# Minibinder variants against a Bacteroidota MarR family regulator

The target is a DNA-binding transcriptional regulator of the MarR family from Bacteroidota, possibly a single domain of it.

Target sequence: MKSNEFTIDYHLRSTWLAVQKMFNEQAAQFNSTMVMGFTLLSIDPKSGTPSTSLGPKMGIEPTSLSRTLKNLEERGLIARKPNPEDGRSVLIILTDEGLKMRDVSKQVVLKFNEAINEKITAEEMSIFLKVIQKVNSITSDKKLFNKNKEPQF

Starting minibinder sequence: SRKEELERQFAVLAKKFTETRRKLQRAKMEEAILGSSEEIRETIKALKEQLDVLRKQMREVQSDLIDEQ

Backbone model:
Amino acid sequence: MKSNEFTIDYHLRSTWLAVQKMFNEQAAQFNSTMVMGFTLLSIDPKSGTPSTSLGPKMGIEPTSLSRTLKNLEERGLIARKPNPEDGRSVLIILTDEGLKMRDVSKQVVLKFNEAINEKITAEEMSIFLKVIQKVNSITSDKKLFNKNKEPQF
Amino acid sequence: SRKEELERQFAVLAKKFTETRRKLQRAKMEEAILGSSEEIRETIKALKEQLDVLRKQMREVQSDLIDEQ
Repeated sequence: MKSNEFTIDYHLRSTWLAVQKMFNEQAAQFNSTMVMGFTLLSIDPKSGTPSTSLGPKMGIEPTSLSRTLKNLEERGLIARKPNPEDGRSVLIILTDEGLKMRDVSKQVVLKFNEAINEKITAEEMSIFLKVIQKVNSITSDKKLFNKNKEPQF
Repeated sequence: SRKEELERQFAVLAKKFTETRRKLQRAKMEEAILGSSEEIRETIKALKEQLDVLRKQMREVQSDLIDEQ
């Protein structure tokens, strides 16, 4: 009998790791990674995206983003421009090759979601999304851990 | 917002897709139990064509949703 069958965090982590493995295996065919592909997808293809907004948008740390952007730039997939809206940040722009690789990444994500559409009913998806919203609300509830302070001696 | 509109559009399409798949499953079960007929075959063909239209529409909305993330 599985010890973690009803713990939500086990299932979220396990499933996300499987999705990561799948995306990285597909990205490797293009000498890329899942993180590179999602970074390209997070850049606006028409106007670019400020470098300062990409980390929050992707939920990754500034140092990991910096390494990823450097790798993408070295491969000729992005360029950096002065940001006319904020001189302290740079605007990340897709090159022509970056746009092509962005589309490759998009097609991989689409293919996965099409397979999901074939296997998961609208009712199942609706219930799943409600559960996820409740989990997100719990993670944002500051009361969850704050009221368990012990007296200090 | 455009993302919320796209999500609503996708939910409608997904509901229609699920309903159409259920109709197809029932028609195939009827054929297996009662034997094939021209009427059952035409029903199955029409449902398959409807699913293909819905797949195309769902793909387009999901493509737009990916761009909005």

All structures and outcomes here are computed predictions, and none has been tested experimentally.

## The contact at target E114 and outlying positions on binder helix 1

R59V replaces an arginine on binder helix 2 that hydrogen bonds to target Q107 and lies against target E114, forming a salt bridge with it. The binder bearing R59V is predicted to engage the target less tightly than the starting design, which remains the parent sequence for the next variant. Valine still touches E114, so the likely cost is the loss of the salt bridge and hydrogen bond.

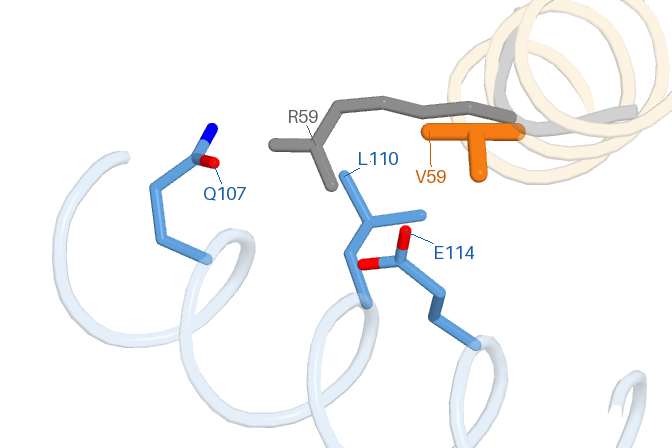
R59V is shown with target Q107, L110 and E114, with the old side chain in gray, the new one in orange and target residues in blue. Throughout, dashed lines are the polar contacts of just the one model drawn; the discussion ignores those that don't recur across predictions.

K28E reverses the charge of a residue on binder helix 1 that has no lasting contact with the target. This variant should, by prediction, bind more tightly than the parent sequence, and K28E is carried forward. The glutamate makes no lasting contact either, so the contacts do not explain the gain.

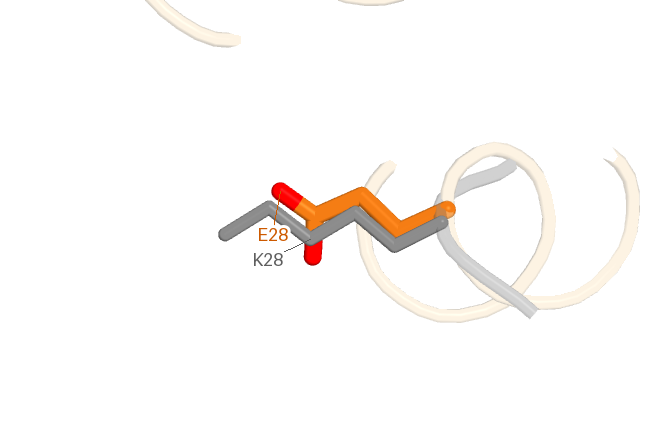
K28E is shown, with no target residue near enough to draw.

F10Q+R59S changes both binder helices. F10 only grazes target N117, while R59 bonds to target Q107 and E114 and here also rests against L110. The variant is expected to show far weaker binding than the parent sequence and is dropped. Q10 has no persistent contact, and S59 makes only a hydrogen bond to target E114. Losing the arginine's reach and charge probably contributes, but the two effects are not separated.

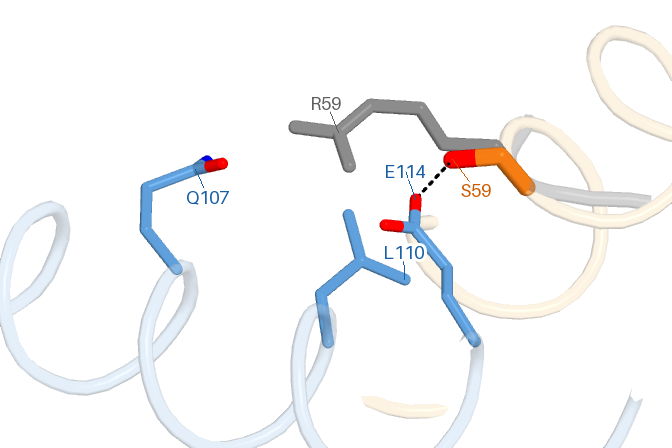
R59S is shown with target Q107, L110 and E114.

E19D+Q25E alters two residues on binder helix 1, neither in steady contact with the target. Predicted binding after E19D+Q25E is stronger, and both mutations join K28E in the parent sequence. E25 stays out of contact, while D19 sits near the like charge of target E123, normally an unfavorable arrangement. The contacts offer no reason for the improvement, and neither mutation can be credited alone.

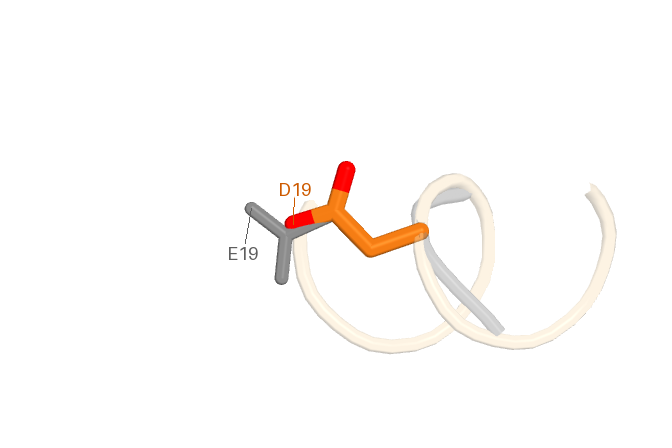
E19D is shown, with no target residue near enough to draw.

## Binder helix 1 at target N117 and E118

R21M+E28Q replaces binder R21, which forms a salt bridge with target E118 and a hydrogen bond to its backbone, along with the noncontacting E28. The modelled binder engages the target about as tightly as the parent sequence does, and neither mutation is kept. M21 and Q28 both lack stable contacts. The arginine's bonds may be worth little overall, as is common for polar groups that water can satisfy instead.

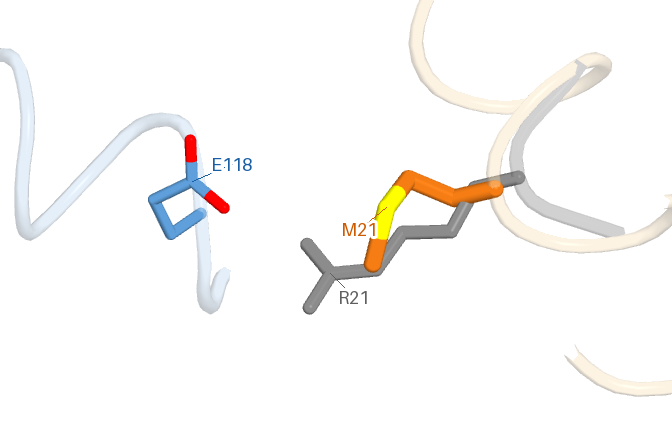
R21M is shown with target E118.

F17N+K45R changes binder F17, which brushes target N117 and E118, and K45, a helix 2 residue with no regular target partner. The variant is predicted to bind far less tightly than the parent sequence and is set aside. N17 only skims target N117, R45 finds no partner, and binder R21 loses its hydrogen bond to the target E118 backbone. The phenyl ring may help seat helix 1 despite its light contacts, though K45R could share the responsibility.

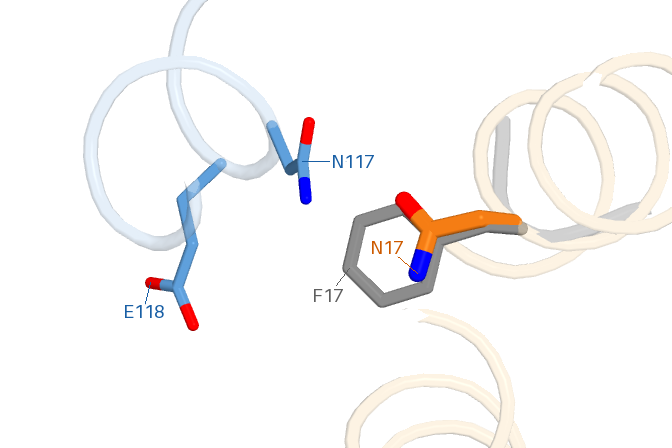
F17N is shown with target N117 and E118.

## Polar contacts from target R102 to E118

R59E+D67P alters two charged residues on binder helix 2. R59 contacts target Q107, L110 and E114, and D67 forms salt bridges with target R102 and K106. Computed binding is far weaker than for the parent sequence, which is retained. The variant cannot be placed reliably on the target, so its contacts are unknown. Glutamate would plausibly repel target E114, while proline removes the charge at binder position 67 and may distort the end of the helix.

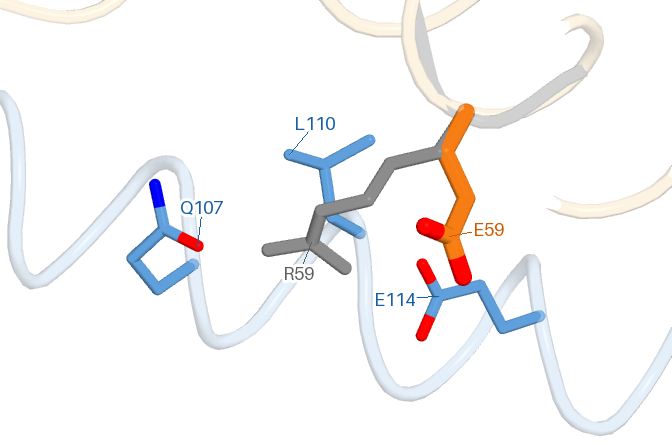
R59E is shown with target Q107, L110 and E114, with the variant laid onto the parent's pose.

Q62A shortens the binder glutamine that hydrogen bonds to target N117. Binding after Q62A is predicted to be weaker, so the glutamine stays. Alanine makes only glancing contact with target L110, and the neighboring binder S63 no longer rests on that leucine. The glutamine's hydrogen bond probably helps hold this stretch of helix 2 in place.

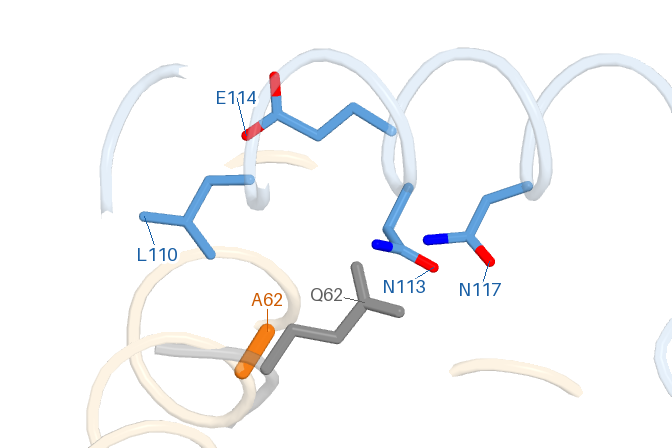
Q62A is shown with target L110, N113, E114 and N117.

Q62D puts a shorter, acidic side chain in place of the same partner of target N117. The binder bearing Q62D is expected to engage the target far less tightly than the parent sequence does, and it is not kept. No dependable binding position emerges. Aspartate may fall short of N117 while bringing negative charge near target E114, which would account for a larger penalty than alanine's.

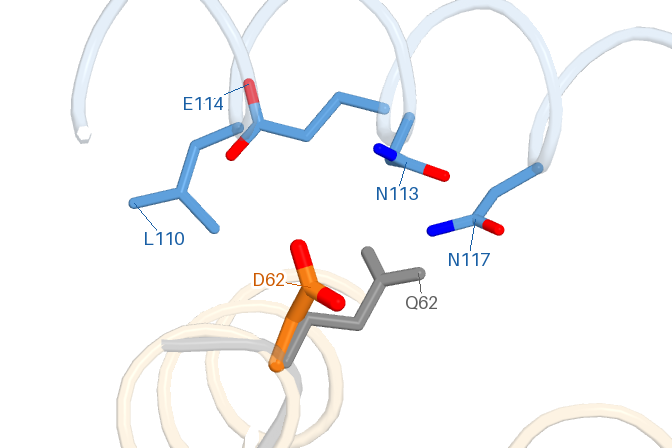
Q62D is shown with target L110, N113, E114 and N117, with the variant superimposed on the parent's pose.

R55E reverses the charge of the binder helix 2 arginine that forms a salt bridge with target E118. This variant should, by prediction, bind far less tightly, leaving the parent sequence unchanged. Its placement is too uncertain to assign contacts. The likely cause is that an attraction to target E118 becomes a repulsion.

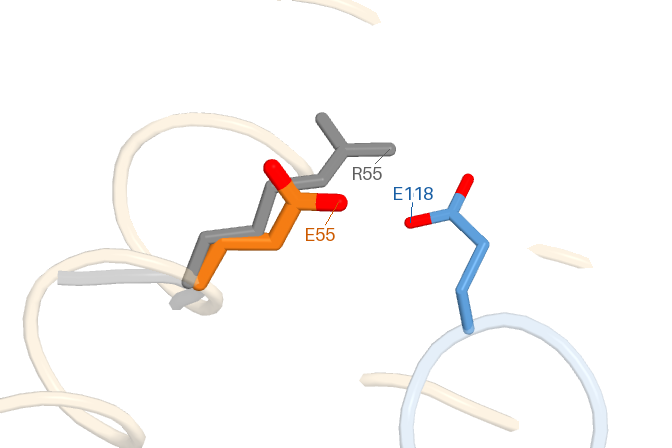
R55E is shown with target E118.

S63E replaces a small binder residue that hydrogen bonds to target K106, through both side chain and backbone, and sits against target L110. The variant is expected to show weaker binding than the parent sequence and is discarded. E63 lies against both residues and gains a salt bridge to K106, but it gives up the hydrogen bonds and approaches target D103. Those losses and the nearby like charge seem to outweigh the new ion pair.

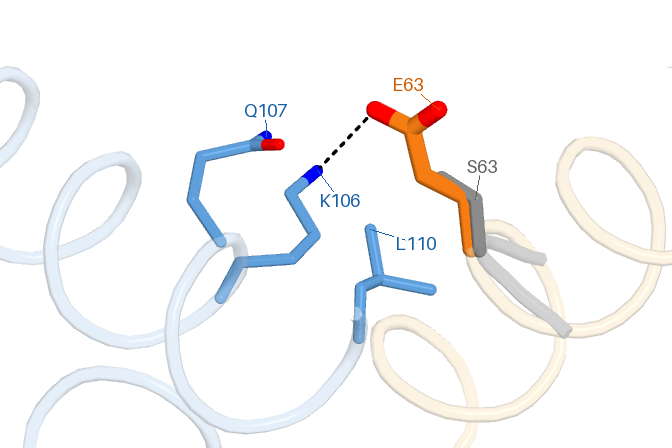
S63E is shown with target K106, Q107 and L110.

R21M, now alone, replaces the binder arginine that bonds to the side chain and backbone of target E118. Modelled binding after R21M is about the same, and the parent sequence keeps R21. Methionine again has no stable contact, which suggests that these bonds are dispensable here. The matching result for R21M+E28Q also hints that removing lysine from binder position 28 matters more than adding an acid.

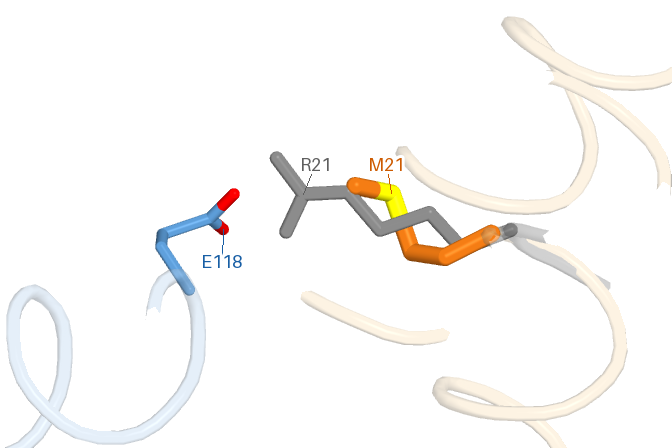
The single mutation R21M is shown with target E118.

R55I swaps the binder's other salt bridge partner for target E118 for a branched hydrophobic residue. The binder bearing R55I is predicted to engage the target far less tightly than the parent sequence does, so R55 stays. Isoleucine lies against target E114, N117 and E118. Elsewhere, binder F10 settles against target N117, and binder R59 loses its packing against target E114. Nonpolar contact appears to be a poor substitute for a positive charge on this acidic surface, consistent with R55E.

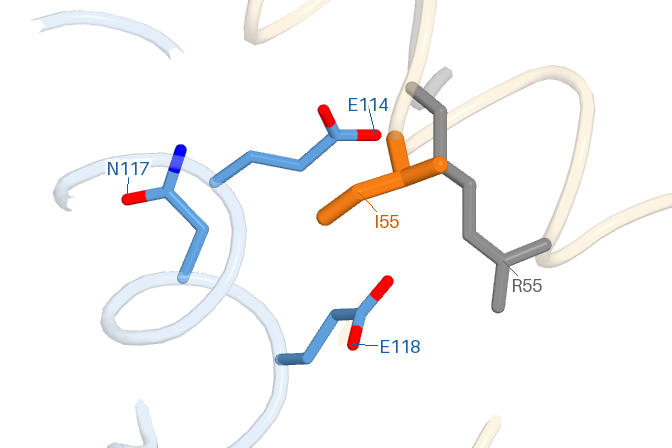
R55I is shown with target E114, N117 and E118.

Q62E turns the binder amide that hydrogen bonds to target N117 into an acid of nearly the same shape. The variant is computed to bind far less tightly than the parent sequence and is not carried forward. E62 still hydrogen bonds to N117, so that contact does not explain the drop. Since both acids fare worse than alanine, the probable cause is negative charge near target E114.

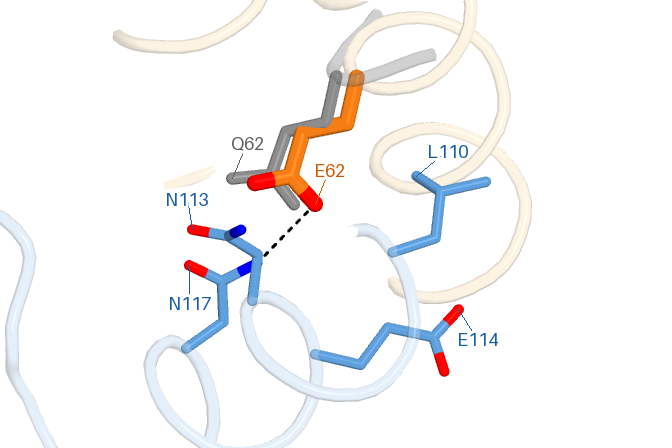
Q62E is shown with target L110, N113, E114 and N117.

## Binder helix 1 along target N117 to M125

A14F puts an aromatic ring on binder helix 1, where alanine only just reaches target A122. The variant is expected to show stronger binding than the parent sequence, and A14F is carried forward. F14 spreads across target N117, I120, T121, A122 and M125, and binder R21 gains hydrogen bonds to the backbone of target N117 and I120. The ring likely buries surface around this target loop that alanine leaves uncovered.

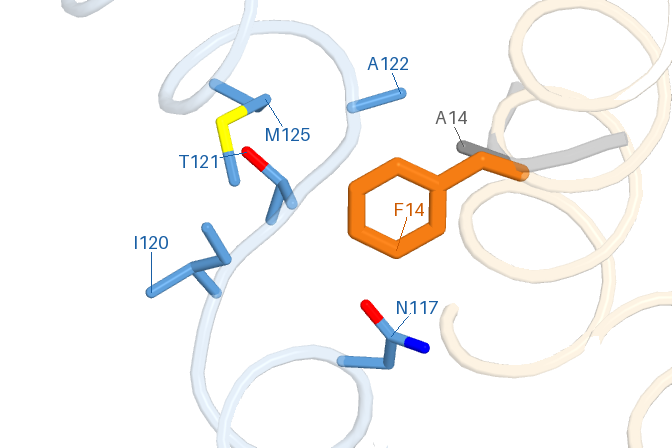
A14F is shown with target N117, I120, T121, A122 and M125.

F14I+D67Y replaces both that ring over the target loop and the binder aspartate paired with target R102 and K106. Predicted binding after F14I+D67Y is far weaker, and the parent sequence stands. The complex has no reliably defined arrangement. Isoleucine may cover less of the loop, and tyrosine cannot form the salt bridges, but the share due to each is unknown.

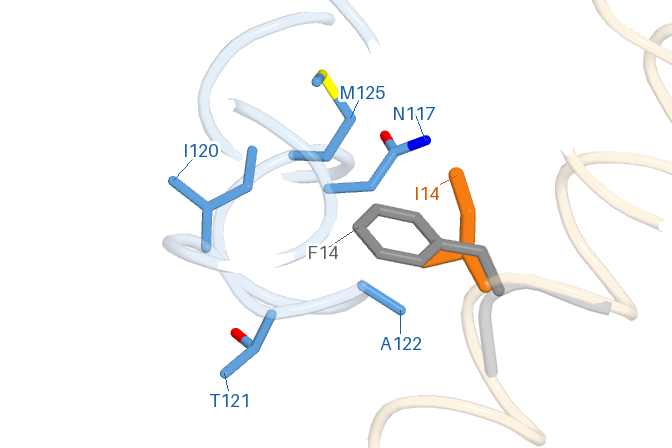
F14I is shown with target N117, I120, T121, A122 and M125, with the variant overlaid on the parent's pose.

F17R puts a flexible, positive side chain in place of the binder ring that now rests on target E118. The modelled binder engages the target less tightly than the parent sequence does, so F17 is retained. R17 hydrogen bonds to the target N117 backbone, while binder R21 loses its bonds to the backbone of target N117 and I120. Binder Q62 gains packing against target L110 and N113. As with the variant containing F17N, removing the ring coincides with disturbed R21 contacts, perhaps a sign that helix 1 sits less well.

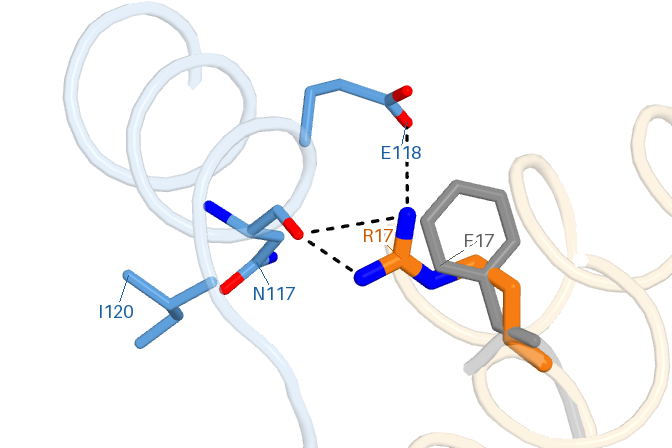
F17R is shown with target N117, E118 and I120.

F14L+F17H changes both binder rings, F14 over the target loop and F17 against target E118. The variant should, by prediction, bind about as well as the parent sequence, which is left as it is. L14 keeps contact with target A122 and M125, while H17 lies against target E118 and hydrogen bonds to it. That bond may offset the leucine's smaller footprint, or each mutation may simply be tolerated.

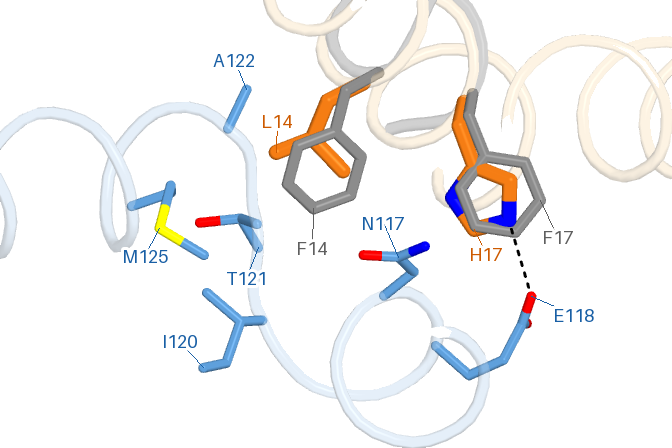
F14L+F17H is shown with target N117, E118, I120, T121, A122 and M125.

## The whole interface

The best design carries A14F+E19D+Q25E+K28E and is predicted to bind far more tightly than the starting design.

Final sequence: SRKEELERQFAVLFKKFTDTRRKLERAEMEEAILGSSEEIRETIKALKEQLDVLRKQMREVQSDLIDEQ

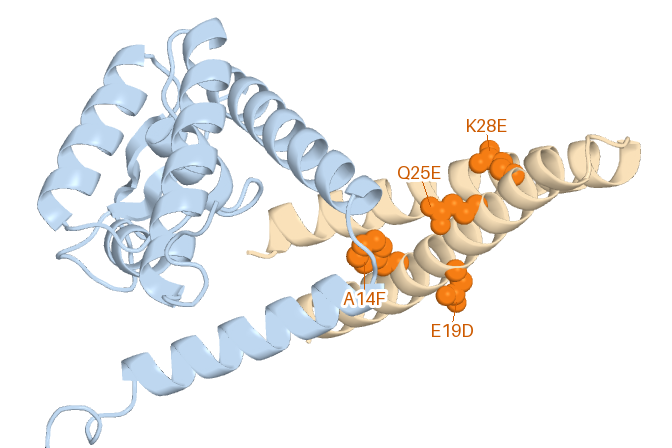
The final complex is shown with the target in pale blue, the binder in pale orange and the side chains that differ from the start as orange spheres.

On binder helix 2, the predictions favor arginines at positions 55 and 59, facing target E118 and E114, a neutral glutamine at 62 for target N117, and a small serine at 63 beside target K106. Binder I66 lies against target L41, K106, V109 and L110 but is never varied. Binder D67 pairs with target R102 and K106, although the case for keeping it rests on double mutations.

On binder helix 1, they favor a large hydrophobic residue at position 14, reaching target A122 and M125, and a ring at 17 against target E118. Phenylalanine suits both, and leucine with histidine does about as well. The salt bridge from binder R21 appears optional, and E19D+Q25E and K28E help for reasons the contacts do not reveal.

The predictions argue against acids at binder positions 55, 62 and 63, and against trading the arginines at 55 and 59 for hydrophobic side chains, even when the replacement still touches the target.